Client: The target is the bleomycin resistance protein from a Saprospiraceae bacterium: MSEIQFSHSVPFLPTADISATIDFYQEKLNFEDLWIWDDPPTVIRVGRGPVKFLFSLEPDHPVLNKGFDIMIFLRGIDQLYDELTERNTKFSAPLEKKPWGIWEFAVQDNNGYFLRFAEEK

The starting nanobody, numbered sequentially, is: QVQLQESGGGLVQAGGSLRLSCAASGNISSIFAIGWYRQAPGKEREFVAGILGGKINYADSVKGRFTISRDNAKNTVYLQMNSLKPEDTAVYYCAALSSSFLYEYWGQGTQVTVSS

The two are predicted to dock like this:
Amino acid sequence: MSEIQFSHSVPFLPTADISATIDFYQEKLNFEDLWIWDDPPTVIRVGRGPVKFLFSLEPDHPVLNKGFDIMIFLRGIDQLYDELTERNTKFSAPLEKKPWGIWEFAVQDNNGYFLRFAEEK
Amino acid sequence: QVQLQESGGGLVQAGGSLRLSCAASGNISSIFAIGWYRQAPGKEREFVAGILGGKINYADSVKGRFTISRDNAKNTVYLQMNSLKPEDTAVYYCAALSSSFLYEYWGQGTQVTVSS
């Protein structure tokens, strides 16, 4: 048998509102990739480049107000920060260099999930 | 890595039928879900029918009128559309999601026009 080789992971998260989640990810984050299952939709996948999230409809799922962080690494964080600023995206944390030496900013989505964007050196 | 090619669209009178075909080629073993979507002018693309594993789902608006099927020997998925209505007028797309969930593949679309 071949060696164990991990490939990737894809967060699969509940949402109480698929339509609002599509709107947030497309309009506020420029996640243009969209796959929809069923009508009315019960599962979606949103994405931008290699970053993909699945969302499943859970109508009674509460909006999260406690930290649950997903880190997304990229190159070009200054350009992304400027792009999202022009989209009137609200930042839960501004772009800054953290004590561990990495430039980061954060956005809280419509479901309460925190997306931490981090510059890859 | 996967190519999808639709065919079978056209103009049909209300109450008529059409059969769409979607031929898949390339790394087809990597397909997790495959199905049909449609987009009418000025409207968002919507799910019509799909196959995921052995499960088939239909949009409520087409249940009882449309049937999705596949021929594994030809790597082709079909959409049989019966009792067509003017509301079914749209560009119909074949689409697939890879088993890694990283990739989606779309055909170029085929126009279906249903005249009253």

Consultant: Every structure and every shift in binding here is computed, and none has been checked by measurement.

Client: Do L52M, N57Y and Y103Q reduce the binder's affinity for the target?

Consultant: No, predicted affinity increases, and this becomes the parent. In CDR2, L52 meets only the target's W37, whereas M52 also reaches W35. Y57 trades a hydrogen bond to the target's D38 for packing against it, while keeping W37. Position 103 in CDR3 still just grazes the target's R45. Better coverage of the tryptophans may explain the gain, though no mutation is isolated.

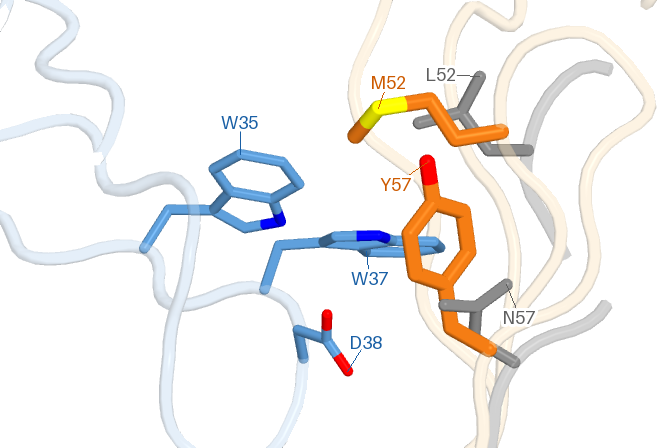
N57Y and L52M by target W35, W37 and D38, with old side chains gray, new ones orange and target residues blue. Each close-up shows one of several predicted models, with close polar atoms joined by dashes; the text counts only contacts that most of the models share.

Client: Could G50Y with M52W boost binding?

Consultant: No, it likely reduces binding sharply, and the prediction finds no reliable pose. In the parent, G50 lies at the edge of the target's W37, and M52 covers W35 and W37. Two large rings probably overcrowd that space.

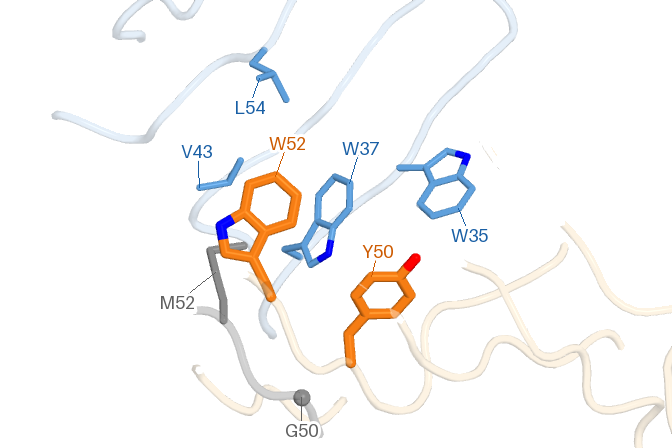
M52W and G50Y near target W35, W37, V43 and L54.

Client: After Y58K and L102N, does the binder hold on more or less tightly?

Consultant: Apparently neither; predicted binding looks unchanged, and the parent stays. Position 58 hardly meets the target's D38 and D39, even as lysine. N102 still leans on the target's H8 and gains a hydrogen bond there, perhaps offsetting a lost backbone bond to R45.

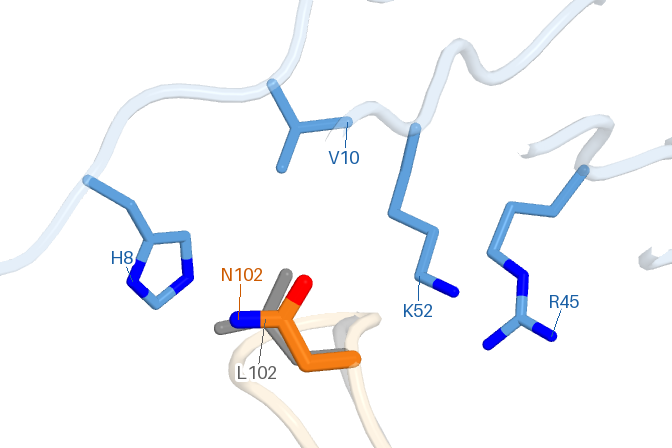
L102N beside target H8, V10, R45 and K52.

Client: Describe the binding consequence of G50S with Y58A.

Consultant: Decline, and a steep one in the prediction, with no trustworthy complex. Both original residues make only glancing contact. Since position 58 has just tolerated lysine, I suspect position 50, where even serine may not fit beside the target's W37.

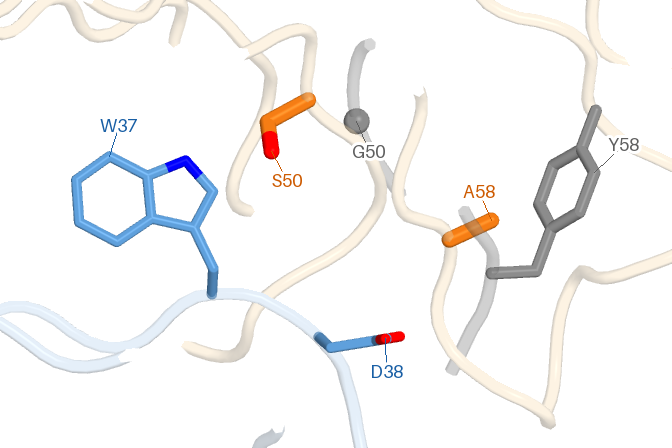
Y58A and G50S near target W37 and D38.

Client: Would a variant with I51N, A59Y and L97V outcompete the parent?

Consultant: No, it is predicted to lose badly, with no settled pose. I51 only skims the target's W37, but framework-side A59 sits against D39, and L97 in CDR3 against W35. Tyrosine may crowd the former contact and valine fall short of the latter.

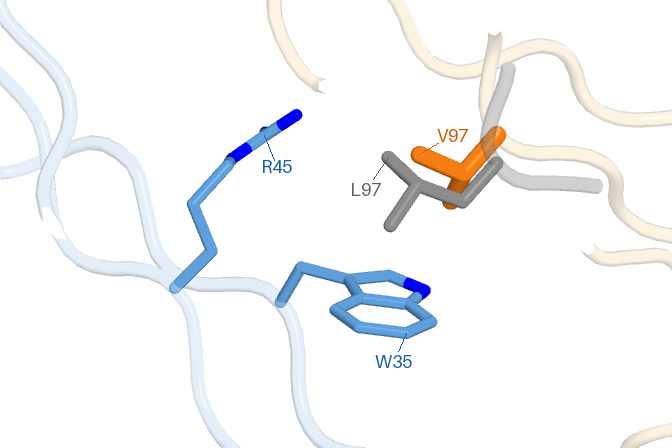
L97V beside target W35 and R45.

Client: Say whether Y57K with L97A hurts or helps.

Consultant: It hurts predicted binding greatly, leaving the placement uncertain. The parent's Y57 rests on the target's W37 and D38, and L97 on W35. Lysine could complement the aspartate's charge, but the pair probably strips too much nonpolar surface from both tryptophans.

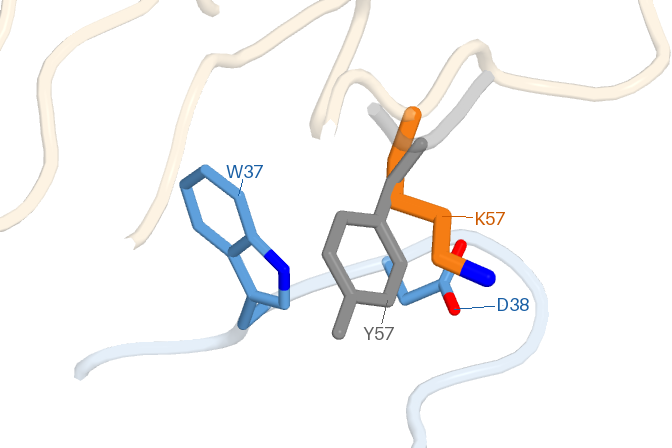
Y57K next to target W37 and D38.

Client: Do M52R and Y57N reduce affinity?

Consultant: Yes, affinity decreases in the model. N57 recovers its hydrogen bond to the target's D38 and still touches W37, while R52 keeps W37 but loses W35. This aromatic patch seems to value broad, uncharged coverage over an extra polar bond.

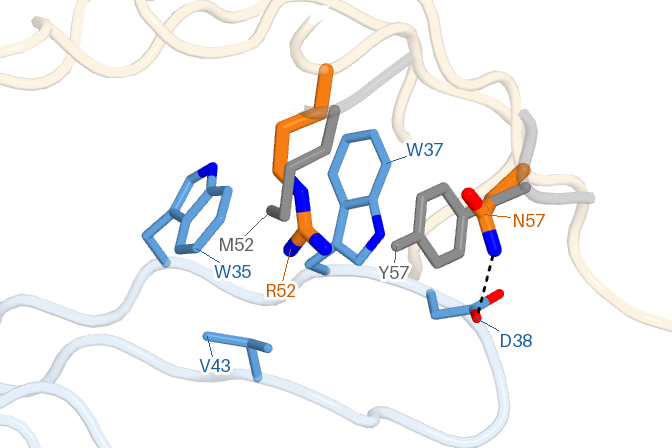
Y57N and M52R among target W35, W37, D38 and V43.

Client: Could Y57D, L102G and E104Y boost binding?

Consultant: No, predicted binding drops steeply, and no credible pose emerges. E104Y removes the charge behind a salt bridge to the target's R45, L102G removes the side chain lying on H8, and Y57D puts an acid where tyrosine meets D38. Any of these could contribute.

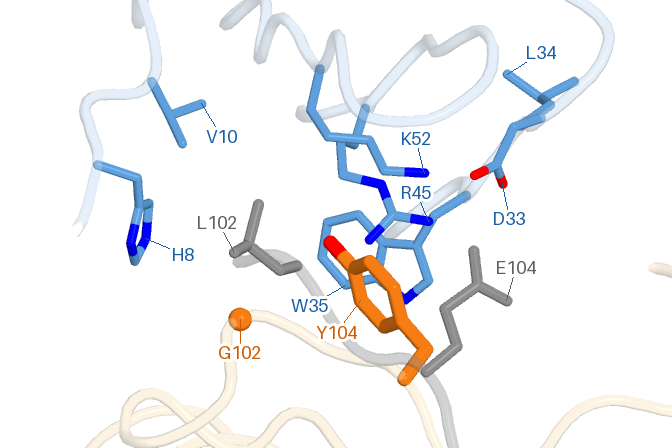
E104Y and L102G, overlaid on the parent's pose, near target H8, V10, D33, W35 and R45.

Client: After Y57M, Y58A and F101H, is binding tighter or weaker?

Consultant: Much weaker, the prediction suggests. M57 keeps tyrosine's partners and position 58 stays peripheral. In CDR3, F101 packs against the target's V10 and L54, with a backbone bond to R45; H101 instead lies against H8 and bonds through its backbone to H8 and K52. Leaving that hydrophobic patch without a replacement may be costly.

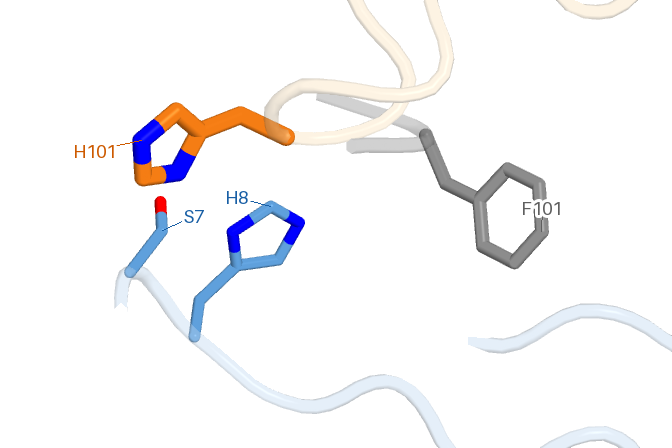
F101H near target S7 and H8, with the parent overlaid on the variant's pose.

Client: What do Y57L and L97M do to binding?

Consultant: Decline, as modelled. L57 still meets the target's W37 and D38, and M97 reaches R45 as well as W35, but the binder's M52 slips off W35. Hydrophobicity alone seems insufficient here; shape probably matters too.

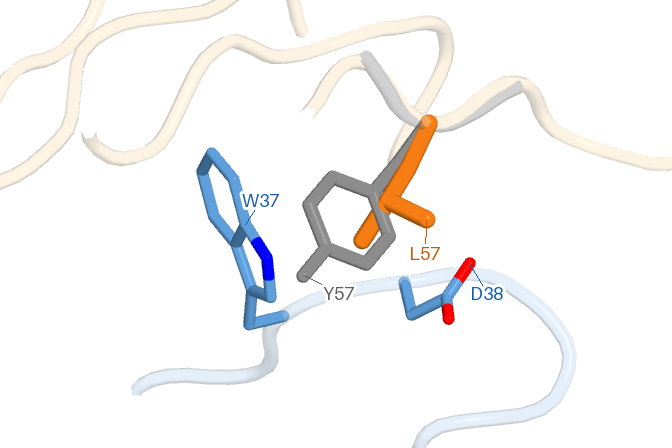
Y57L against target W37 and D38.

Client: Would G50S, Y57F and S100N together outcompete the parent?

Consultant: No, they are expected to lose by a wide margin, with no dependable pose. F57 retains the ring that covers the target's W37, and S100 bonds to H8 through its backbone, which asparagine could also do. Suspicion again falls on filling the space at G50.

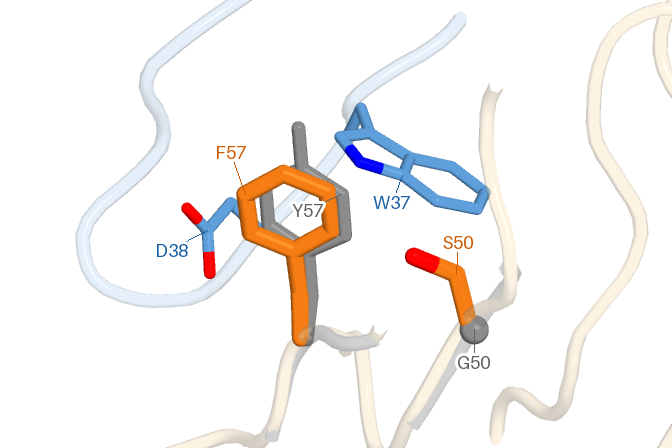
Y57F and G50S near target W37 and D38, overlaid on the parent's pose.

Client: Does I51Y with L102W hurt or help?

Consultant: It helps predicted binding, and becomes the new parent. Where L102 rests on the target's H8, W102 hydrogen-bonds to it and spreads over V10, K52 and L54, keeping the backbone bond to R45. Tryptophan suits this mixed surface, offering a broad face and a hydrogen-bond donor. Y51 still only brushes W37, though the binder's M52 now reaches the target's V43, so both mutations may contribute.

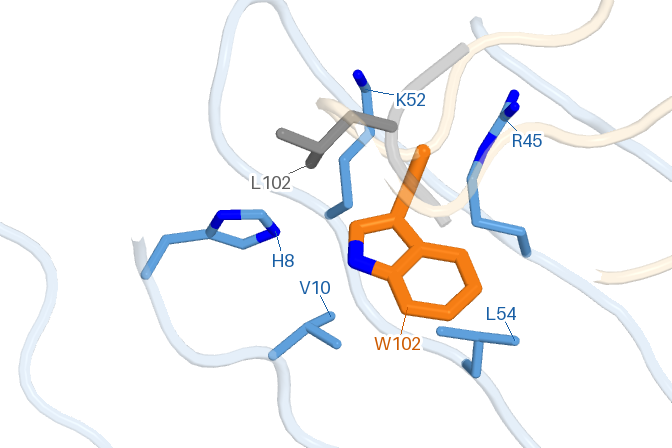
L102W among target H8, V10, R45, K52 and L54.

Client: Do G50D, Y58H and S99I reduce affinity?

Consultant: Yes, computed affinity falls heavily, and the pose is unresolved. G50D pushes a charge toward the target's W37, while Y58 is marginal. Isoleucine might also disturb the backbone bond from S99 to the target's H8. Each replacement of G50 has accompanied a large predicted loss.

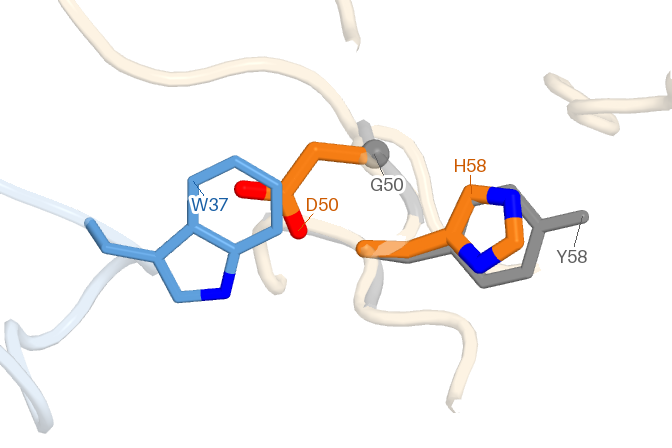
G50D and Y58H near target W37, overlaid on the parent's pose.

Client: Could Y51I with E104D boost binding?

Consultant: No, it likely reduces binding greatly. D104 keeps the salt bridge to the target's R45 but lies near the like-charged D33, and position 51 remains peripheral. The binder's A33 loses the target's W35 and its F47 loses D39, while CDR3 gains contacts. That suggests a shifted fit, but the contacts do not explain so large a drop.

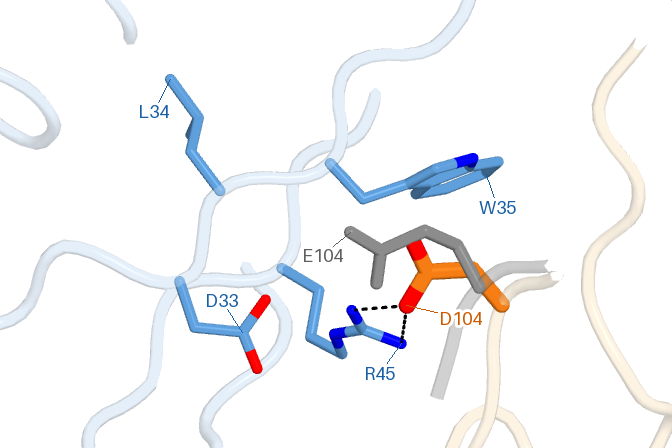
E104D beside target D33, L34, W35 and R45.

Client: After F101T and E104D, is binding tighter or weaker?

Consultant: Tighter, the prediction suggests, and both mutations carry forward. Here D104 keeps the salt bridge to the target's R45 and adds packing against W35, so aspartate itself is evidently acceptable. T101 gives up a backbone bond to the target's K52 and scarcely touches it. With W102 covering V10 and L54, a ring at 101 may be dispensable.

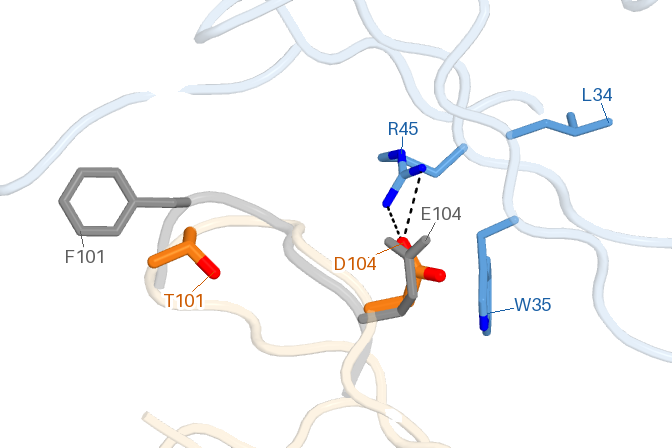
E104D and F101T, with target L34, W35 and R45.

Client: Sum up the effect of F32H with W102Y.

Consultant: Decline, predicted to be large. Y102 still covers the target's V10 and L54, but loses tryptophan's hydrogen bond to H8 and its packing on K52. Position 32 in CDR1 only grazes the target's F12 either way, so the smaller ring at 102 is the likelier cause.

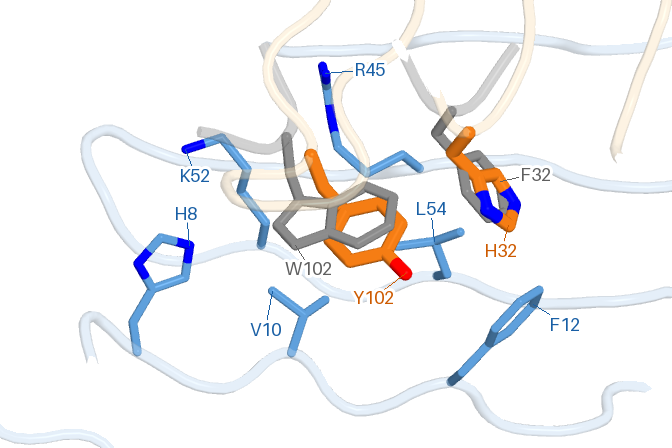
W102Y and F32H near target H8, V10, F12, R45, K52 and L54.

Client: Would I34W with L97Q outcompete the parent?

Consultant: No, it is predicted to lose heavily, with no convincing pose. Glutamine puts a polar group where L97 meets the target's W35. I34, in CDR1, has little contact with the target's W37, and tryptophan there might disrupt the nanobody's own core.

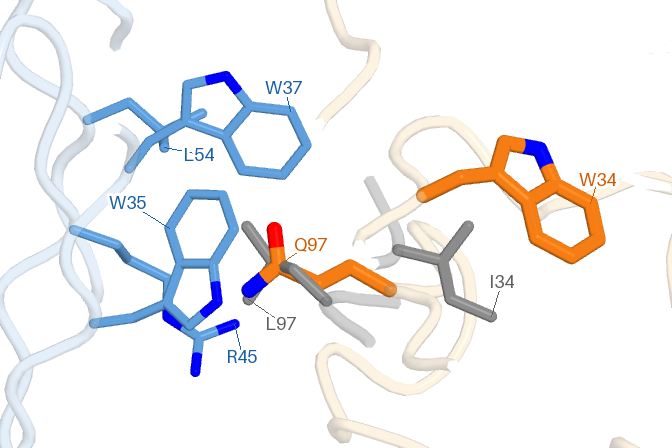
L97Q and I34W near target W35, W37, R45 and L54.

Client: Do Y51I, Y57N and Q103H hurt or help?

Consultant: They hurt predicted binding. N57 again adds a hydrogen bond to the target's D38, but offers W37 less surface than tyrosine, and the binder's M52 loses the target's V43. Positions 51 and 103 stay on the fringe, so any effect from them is probably indirect.

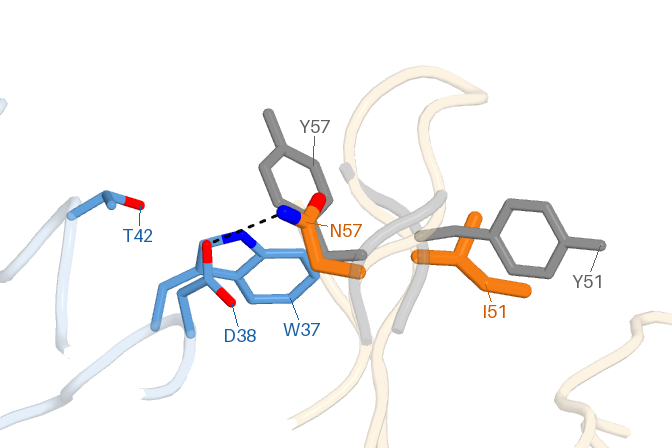
Y57N and Y51I near target W37, D38 and T42.

Client: Do F32W and Y51N reduce affinity?

Consultant: No, predicted affinity seems steady, and the parent stays. W32 now packs against the target's F12, which phenylalanine only brushes, and N51 remains at the edge of W37. Either the added contact matters little or the two effects cancel.

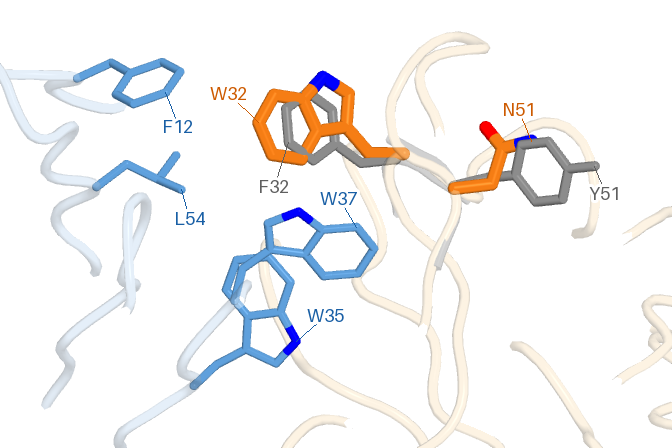
F32W and Y51N near target F12, W35, W37 and L54.

Client: Which design comes out best?

Consultant: The one carrying I51Y, L52M, N57Y, F101T, L102W, Y103Q and E104D, which has a confident modelled interface and is predicted to bind far better than the start: QVQLQESGGGLVQAGGSLRLSCAASGNISSIFAIGWYRQAPGKEREFVAGYMGGKIYYADSVKGRFTISRDNAKNTVYLQMNSLKPEDTAVYYCAALSSSTWQDYWGQGTQVTVSS

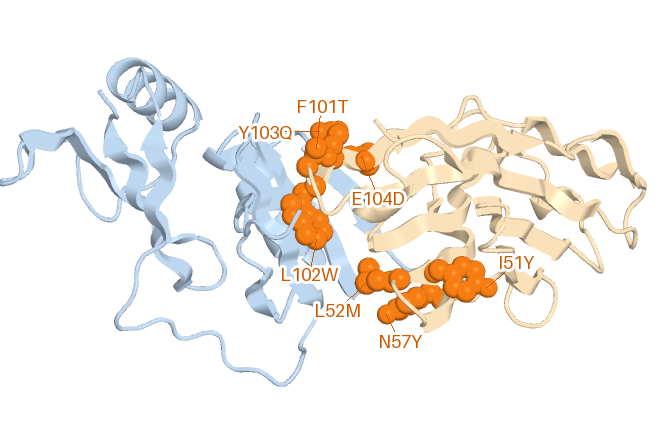
The final complex, with the target pale blue, the binder pale orange and the mutated side chains as orange spheres.

Client: So what does this target want from a binder?

Consultant: The predictions favor broad, largely nonpolar coverage of the target's W35 and W37. The binder supplies it through A33, framework F47, a flexible methionine at 52, a tyrosine ring at 57 and leucine at 97. Framework Y37 adds hydrogen bonds to the target's W35 and the backbone of I36, and small A59 fits against D39.

In CDR3, they favor tryptophan at 102, spanning the target's V10, K52 and L54 while bonding to H8 and R45, and an acid at 104 to pair with R45. Alongside those, threonine serves at 101. Binder positions 58 and 103 make little direct contact.

They disfavor any side chain at binder position 50, replacing L97, charge or a bulky ring at 52, and trading the ring at 57 for a hydrogen bond. Because every step combines mutations, these are patterns across variants rather than isolated effects.